# Side-chain swaps in a minibinder against a HIT domain-containing protein

The starting design was a helical minibinder of 63 residues, modelled against a largely looped stretch of a HIT domain-containing protein.

Target sequence: MDKSCVYEDKYFKVISPEFPLNCKDDGGHLILIKKVKVTDRSDLTYQEAIDFMRISMIVGKAMYEVLGVERMNYEDLGNWGIDDPGGAKMHLHFMGRAKEQTHQIRGQHIFLYPKGHKIYQGHLKPLSEDQLRILRERITEIQQEPKYQKMAELAEL

Starting binder sequence: MKYELSEEDIDDVEYVAQHMGIDLTRDEFIEIGQEAAEENGVDPEDLTPAQLADAIRKYLAEN

Here is the predicted structure of the unmutated complex.
């Protein structure tokens, strides 16, 4: 498994971006990516839709537990990719919201500067290697809970 | 310490204010940015959205 990756199956992977939109000290940032690209979540198959929700629930729970965040923001956006070759592709951001904020504004929805802002050029710290290791371990454990095993069965994993 | 705000620094104050649903003038954004930099002891380009939000709230309470 790539060192930036915390989860992978036949449909999706979850990665830690080198240049996150949310600092590790604010609650961290992970991205769920579909391996075979689609434009929108409405393009998912039945099995992929179940797995998408399953992964979002497992990873969100792991981030609550490992990072001690007060809230999770699940952001399915894509507006920055509209002009990319082939257009924007479906992906899900996991933005943890810590009680103590360094860059984010507590009590407000996630704040993002416009695309290309200098803050996204190395000023926000990604999750540490130790945090990613612990997240991988916890993600593996959470997958064993009966609810998530059932969802994996329904998604044909 | 005296702080000079670039146009980008002023825009950043405005972005945070818009996020908070607050509408102010360009001159007010400059004043807020200068106050924020002075109070936090950092160059304006290093101000965080949280620091700017605090400065905006403080400005509104005083005016």
């Amino acid at each position: 498994m790539d060192k930036s990756c915390v989860y992978e199956d036949k449909y999706f992977k979850v990665i830690s971006p080198e240049f996150p939109l949310n600092c590790k000290d604010d609650g961290g940032h992970l991205i769920l990516i579909k391996k075979v690209k689609v434009t929108d979540r409405s393009d998912l198959t039945y099995q992929e839709a179940i797995d998408f929700m399953r992964i979002s629930m497992i990873v969100g729970k792991a981030m609550y537990e490992v990072l001690g965040v007060e809230r999770m923001n699940y952001e399915d956006l894509g507006n920055w990719g509209i002009d990319d070759p082939g257009g924007a592709k479906m992906h899900l951001h996991f933005m943890g919201r810590a009680k103590e904020q360094t860059h984010q504004i507590r009590g407000q929805h996630i704040f993002l500067y416009p695309k290309g802002h200098k803050i996204y050029q190395g000023h926000l710290k990604p999750l540490s290697e130790d945090q990613l290791r612990i997240l991988r371990e916890r993600i593996t454990e959470i997958q064993q809970e009966p609810k998530y095993q059932k969802m994996a069965e329904l998604a044909e994993l | 310490m005296k702080y000079e705000l670039s146009e980008e620094d002023i825009d950043d104050v405005e972005y945070v204010a818009q996020h908070m649903g607050i509408d102010l003038t360009r001159d007010e954004f400059i004043e807020i940015g200068q106050e924020a930099a002075e109070e936090n002891g950092v160059d304006p380009e290093d101000l965080t959205p949280a620091q700017l939000a605090d400065a905006i709230r403080k400005y509104l309470a005083e005016n």

On the binder's first helix, Asp12 lay against target Tyr113 and hydrogen-bonded to His117, Tyr15 covered target Phe111, Tyr113 and Pro114, and Val16 and His19 also met Phe111. Binder Thr48, Pro49, Ala50 and Ala53, around the start of the third helix, rested mainly on the target stretch from Thr102 to Ile105. Binder Glu45, in a loop, formed a salt bridge with target Lys118.

Every structure and effect reported here came from computational prediction, not measurement. Each variant was made from, and compared with, the best design so far, termed the parent. All swaps refer to the binder.

## 1. P49L

P49L appeared, in the prediction, to impair binding. Pro49, at the start of the third helix, had nestled among target His103, Ile105, Phe111 and Tyr113, whereas the leucine variant could not be placed reliably. Proline is compact and suits the first turn of a helix, so its shape probably mattered more than hydrophobicity alone.

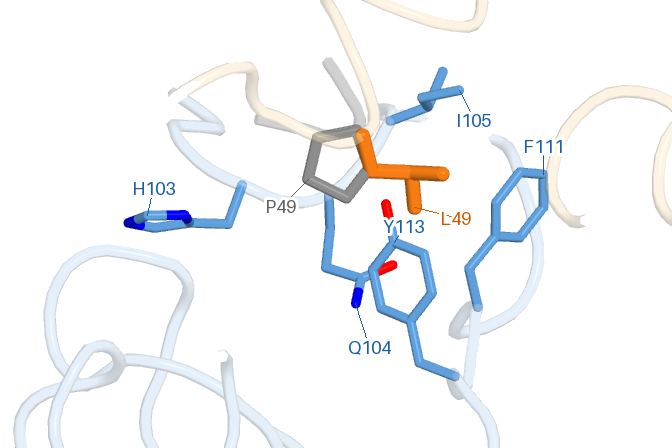
P49L beside target His103, Ile105, Phe111 and Tyr113, with the old side chain in gray, the new one in orange and target residues in blue. Dashes in these pictures mark polar contacts in a single prediction; only those that persist from model to model count as bonds in the text.

## 2. H19Y

For H19Y, the computed verdict was an improvement. Tyrosine kept the histidine's contacts with target Gln108, His109 and Phe111, including the hydrogen bond to the His109 backbone, and also reached Ile105. Elsewhere, binder Tyr15 gained a hydrogen bond to the backbone of target Leu112, while Pro49 lost touch with Ile105. The larger ring plausibly filled the site better while preserving its polar link. This variant became the parent.

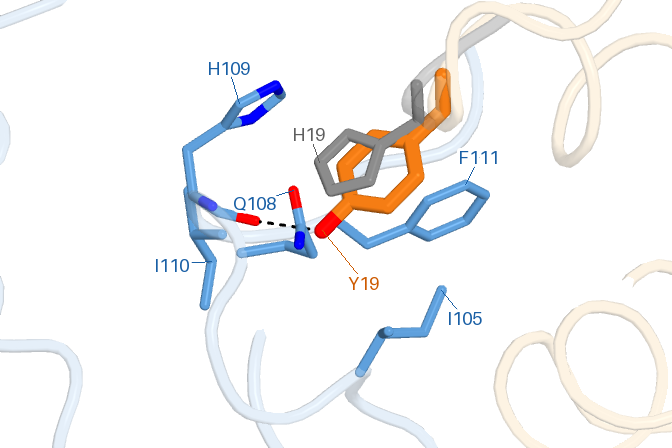
H19Y with target Ile105, Gln108, His109 and Phe111.

## 3. P49M

Set against the new parent, P49M was predicted to be far worse. The proline's contacts with target His103, Phe111 and Tyr113 gave way to an uncertain binding arrangement. Flexible methionine served no better than branched leucine, again suggesting a need for a small, rigid residue.

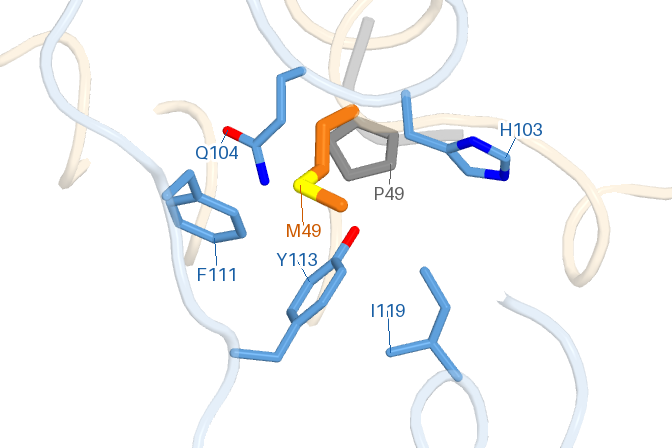
P49M among target His103, Phe111, Tyr113 and Ile119.

## 4. Y19K

With Y19K, the modelled complex was likely much looser than with the parent. Tyr19 had spanned target Ile105, Gln108, His109 and Phe111, but no dependable pose emerged with lysine. A flexible, charged chain was presumably a poor substitute for a flat ring on this partly hydrophobic surface.

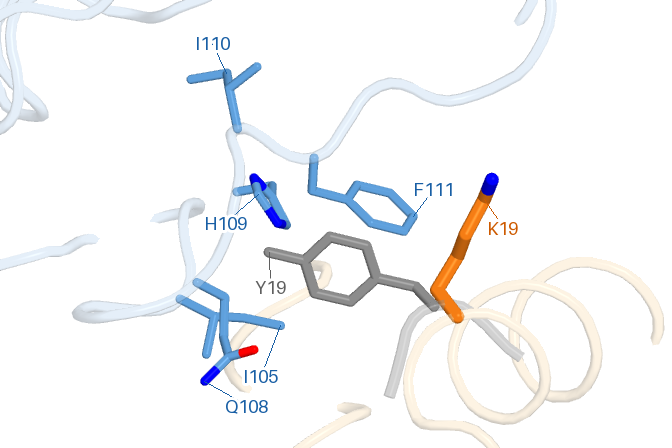
Y19K facing target Ile105, Gln108, His109 and Phe111.

## 5. M20N

M20N appeared to weaken predicted binding severely. Met20, on the first helix, had no persistent contact with the target, yet the asparagine variant lacked a well-defined pose. The contacts did not explain this. Asparagine is polar and a poor helix former, so it may have unsettled the helix carrying binder Tyr19.

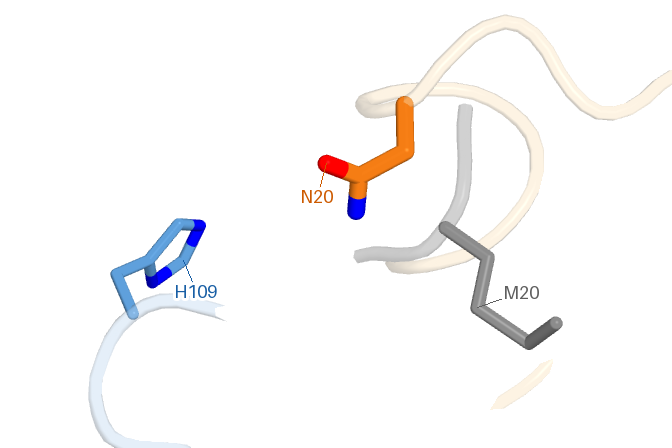
M20N laid onto the parent's pose, near target His109.

## 6. Y19Q

The computed call on Y19Q was that it was worse. Glutamine kept contact with target Phe111 but gave up Ile105, Gln108 and the hydrogen bond to His109. Binder Val16 gained contact with target Tyr113, while the backbone of binder Glu45 lost a hydrogen bond to Lys118. Hydrogen-bonding capacity without a ring seemed insufficient at position 19.

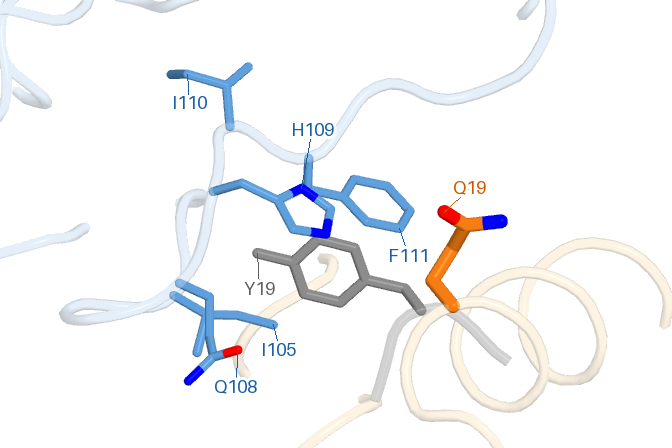
Y19Q with target Ile105, Gln108, His109 and Phe111.

## 7. Y15R

Relative to the parent, Y15R came out worse in the prediction. Tyr15 had lain along target Phe111, Leu112, Tyr113 and Pro114 and hydrogen-bonded to the Leu112 backbone. Arginine retained only Pro114, and binder Ala50 no longer rested against target His103. This patch of rings probably suited an aromatic partner better than a charged one.

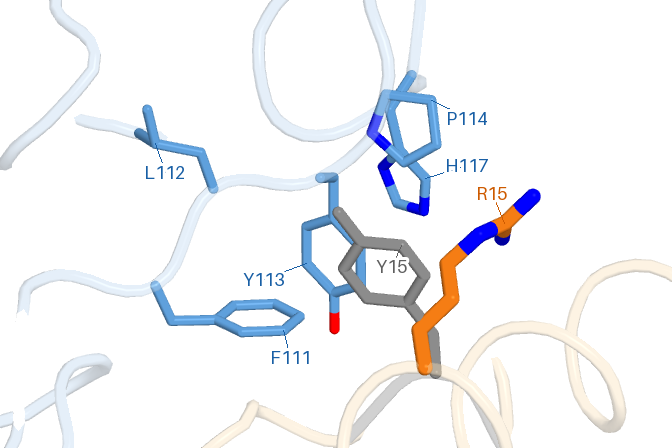
Y15R beside the target stretch from Phe111 to Pro114.

## 8. E45K

The complex bearing E45K was expected to be about as tight as the parent's. In this parent, Glu45 bonded to target Lys118 through its backbone, without the starting salt bridge, and lysine kept that bond. A main-chain interaction can survive a charge reversal, which may explain the tolerance. The swap was not retained.

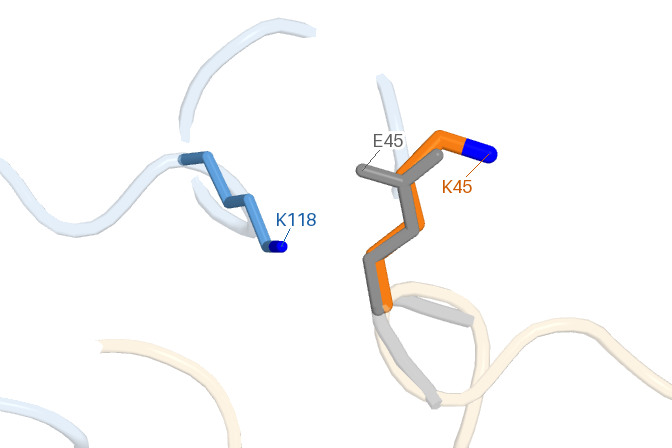
E45K next to target Lys118.

## 9. A50K

A50K appeared to improve predicted binding greatly. Ala50 had touched target His103 and formed a backbone-to-backbone hydrogen bond with it. Lysine preserved both and extended the contact to Gln101 and Thr102. No salt bridge appeared, so the benefit plausibly came from the long side chain lying along the target loop. The parent now carried H19Y and A50K.

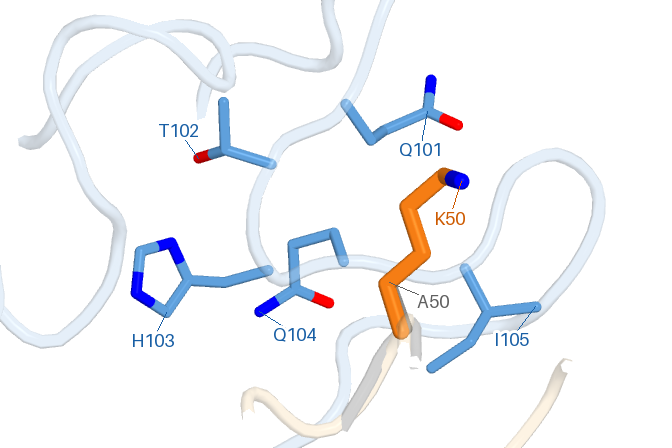
A50K along target Gln101, Thr102 and His103.

## 10. D12Y, Y15W, T48H and K50S

For D12Y, Y15W, T48H and K50S together, the computed verdict was far worse. The parent had used these positions for hydrogen bonds to target His117, Leu112, Thr102 and His103, respectively, and the variant could not be positioned with any certainty. Bulkier rings may have crowded the interface while serine gave up lysine's reach, but no single swap could be blamed.

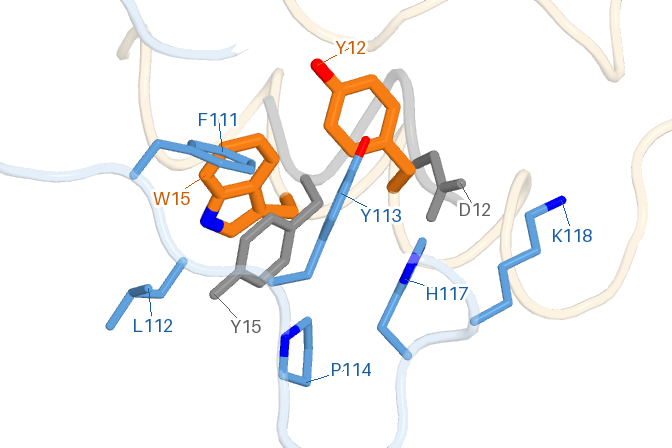
Y15W and D12Y laid onto the parent's pose, near target Phe111, Tyr113, Pro114 and His117.

## 11. E8Q, M20L, D23N and L60K

Compared with the parent, the combination of E8Q, M20L, D23N and L60K was predicted to be better. None of the original residues had held a lasting target contact, and among their replacements only Gln8 grazed the target, at His117. Binder Glu45 regained its salt bridge with target Lys118. The set made the binder less negative and kept position 20 hydrophobic and helix-friendly, but the contacts did not reveal which swap helped. All four were carried forward.

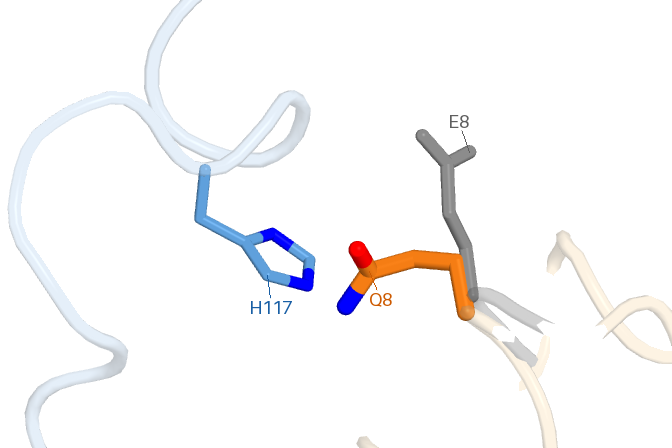
E8Q near target His117.

## 12. Y19A, E45R, P49E and K50E

With Y19A, E45R, P49E and K50E, the modelled complex was likely far looser than the parent's, and its arrangement was unresolved. The swaps removed the ring at position 19, the acidic partner of target Lys118, and the lysine along Gln101 to His103. They also put a charge where Pro49 had met target His103, Phe111, Tyr113 and, by now, Ile119. Their individual costs could not be separated.

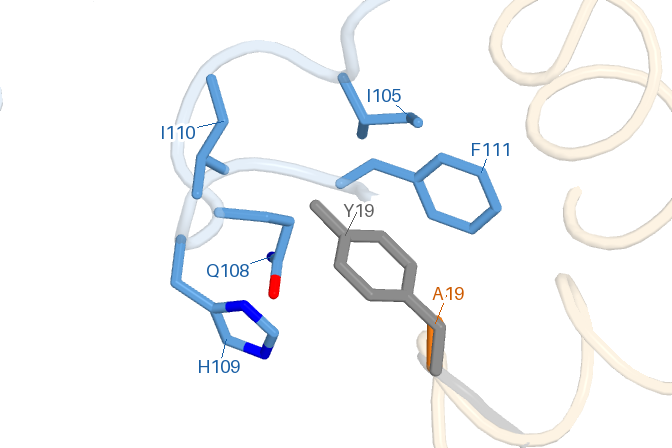
Y19A laid onto the parent's pose, with target Ile105, Gln108, His109 and Phe111.

## 13. L52Q

L52Q appeared to reduce predicted affinity. Leu52, on the third helix, had only brushed target Tyr113, whereas glutamine formed a hydrogen bond with it. The added bond thus brought no net benefit, perhaps because a polar amide is costly to shield from water, or because leucine had supported the binder's own core.

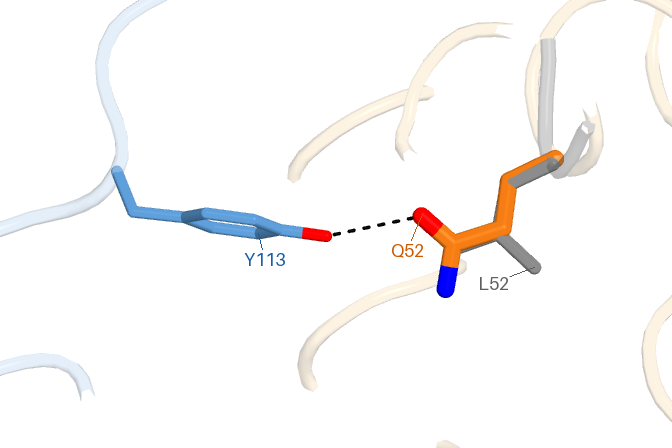
L52Q beside target Tyr113.

## 14. Y15E

The computed call on Y15E was unfavorable. Glutamate still touched target Phe111, Tyr113 and Pro114, but lost the contact with Leu112 and the hydrogen bond to its backbone. Both charges had now fared worse than tyrosine, suggesting that the site favored a neutral ring with a hydroxyl able to reach the target's main chain.

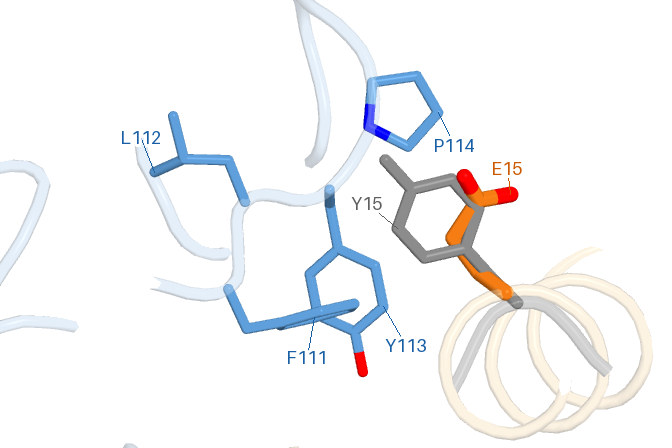
Y15E with target Phe111, Leu112, Tyr113 and Pro114.

## 15. R57H

Measured only by prediction, R57H was equivalent to the parent. Arg57, further along the third helix, had made glancing contact with target Ile105 and Gln108, and the shorter histidine made none that lasted. These peripheral contacts apparently contributed little. The parent was unchanged.

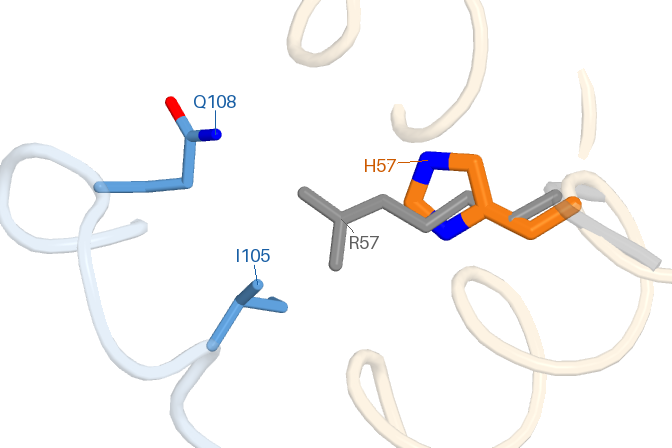
R57H near target Ile105 and Gln108.

## 16. Y19H

The complex bearing the reversion Y19H was predicted to be looser than the parent's. Histidine kept target Gln108, His109 and Phe111 but fell short of Ile105. Binder Tyr15 lost its hydrogen bond to the target Leu112 backbone, although binder Leu20 gained contact with Gln108. This mirrored H19Y in a different background, supporting the inference that Tyr19 both widened the contact and helped seat Tyr15.

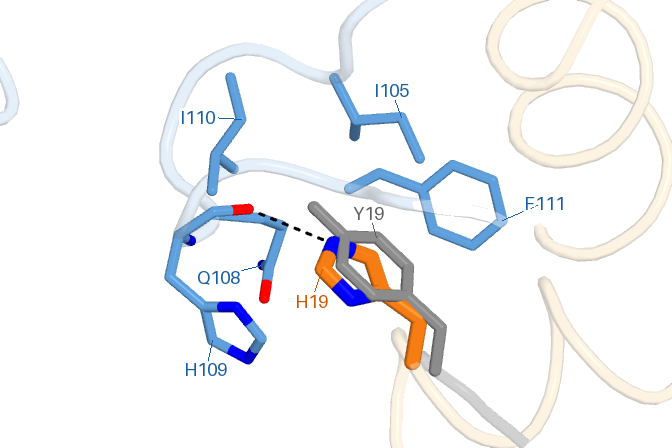
Y19H with target Ile105, Gln108, His109 and Phe111.

## 17. D12A, P49L, L52Q and A53V

Together, D12A, P49L, L52Q and A53V appeared to impair predicted binding severely, leaving no trustworthy pose. Alanine could not reproduce the hydrogen bond from binder Asp12 to target His117, and valine added bulk where Ala53 had sat against target Ile105. Since P49L and L52Q had each been unfavorable alone, the result said little about the other two swaps.

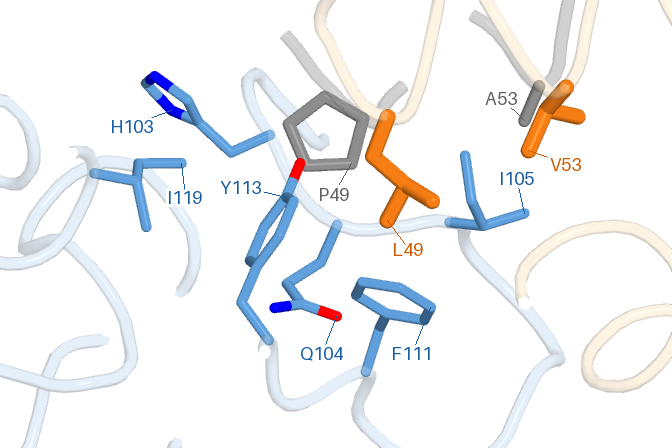
P49L and A53V with target His103, Ile105, Phe111 and Tyr113.

## 18. L52I

For L52I, the computed verdict was no appreciable difference. Isoleucine skimmed target Tyr113 just as leucine had. Taken with L52Q, this suggested that hydrophobic character mattered more at position 52 than exact branching. Leucine was kept.

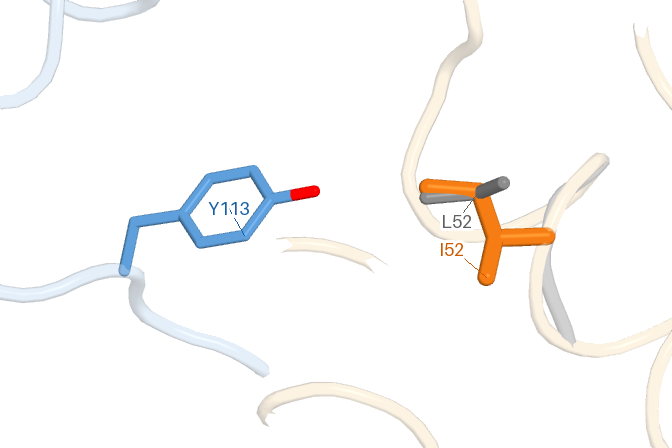
L52I beside target Tyr113.

## The resulting design

The best design was variant 11, carrying E8Q, H19Y, M20L, D23N, A50K and L60K. It was predicted to bind far better than the starting design, with a confidently modelled interface.

Final binder sequence: MKYELSEQDIDDVEYVAQYLGINLTRDEFIEIGQEAAEENGVDPEDLTPKQLADAIRKYKAEN

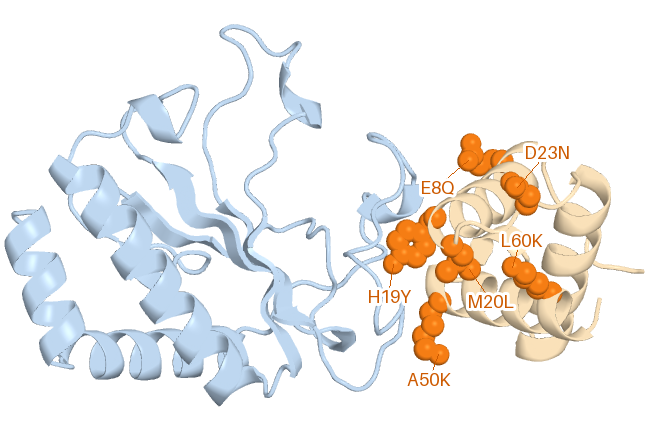
The whole final complex, with the target in pale blue, the binder in pale orange and the side chains that differ from the start as orange spheres.

## What the predictions favored at this target

The predictions favored a binder that covered the target's Phe111 and Tyr113 while hydrogen-bonding to the exposed backbone of the surrounding loops. On the first helix, this meant tyrosines at binder positions 15 and 19, bonded to the main chain of target Leu112 and His109, respectively. Charged residues fared worse at both positions, as did glutamine and histidine at 19.

On the third helix, the models preferred compact proline at position 49 and the long side chain of lysine at 50, lying along target Gln101 to His103. Binder Asp12, Val16, Thr48 and Ala53 completed the interface, although none was tested alone. Glu45 paired with target Lys118 in the final design, but its charge had seemed dispensable in an earlier parent, and position 57 tolerated histidine.

Beyond the two tyrosines, the changes to avoid were larger hydrophobic residues in place of Pro49 and polar amides at positions 20 and 52. The predictions favored keeping those last two positions hydrophobic, even though they made little or no contact with the target.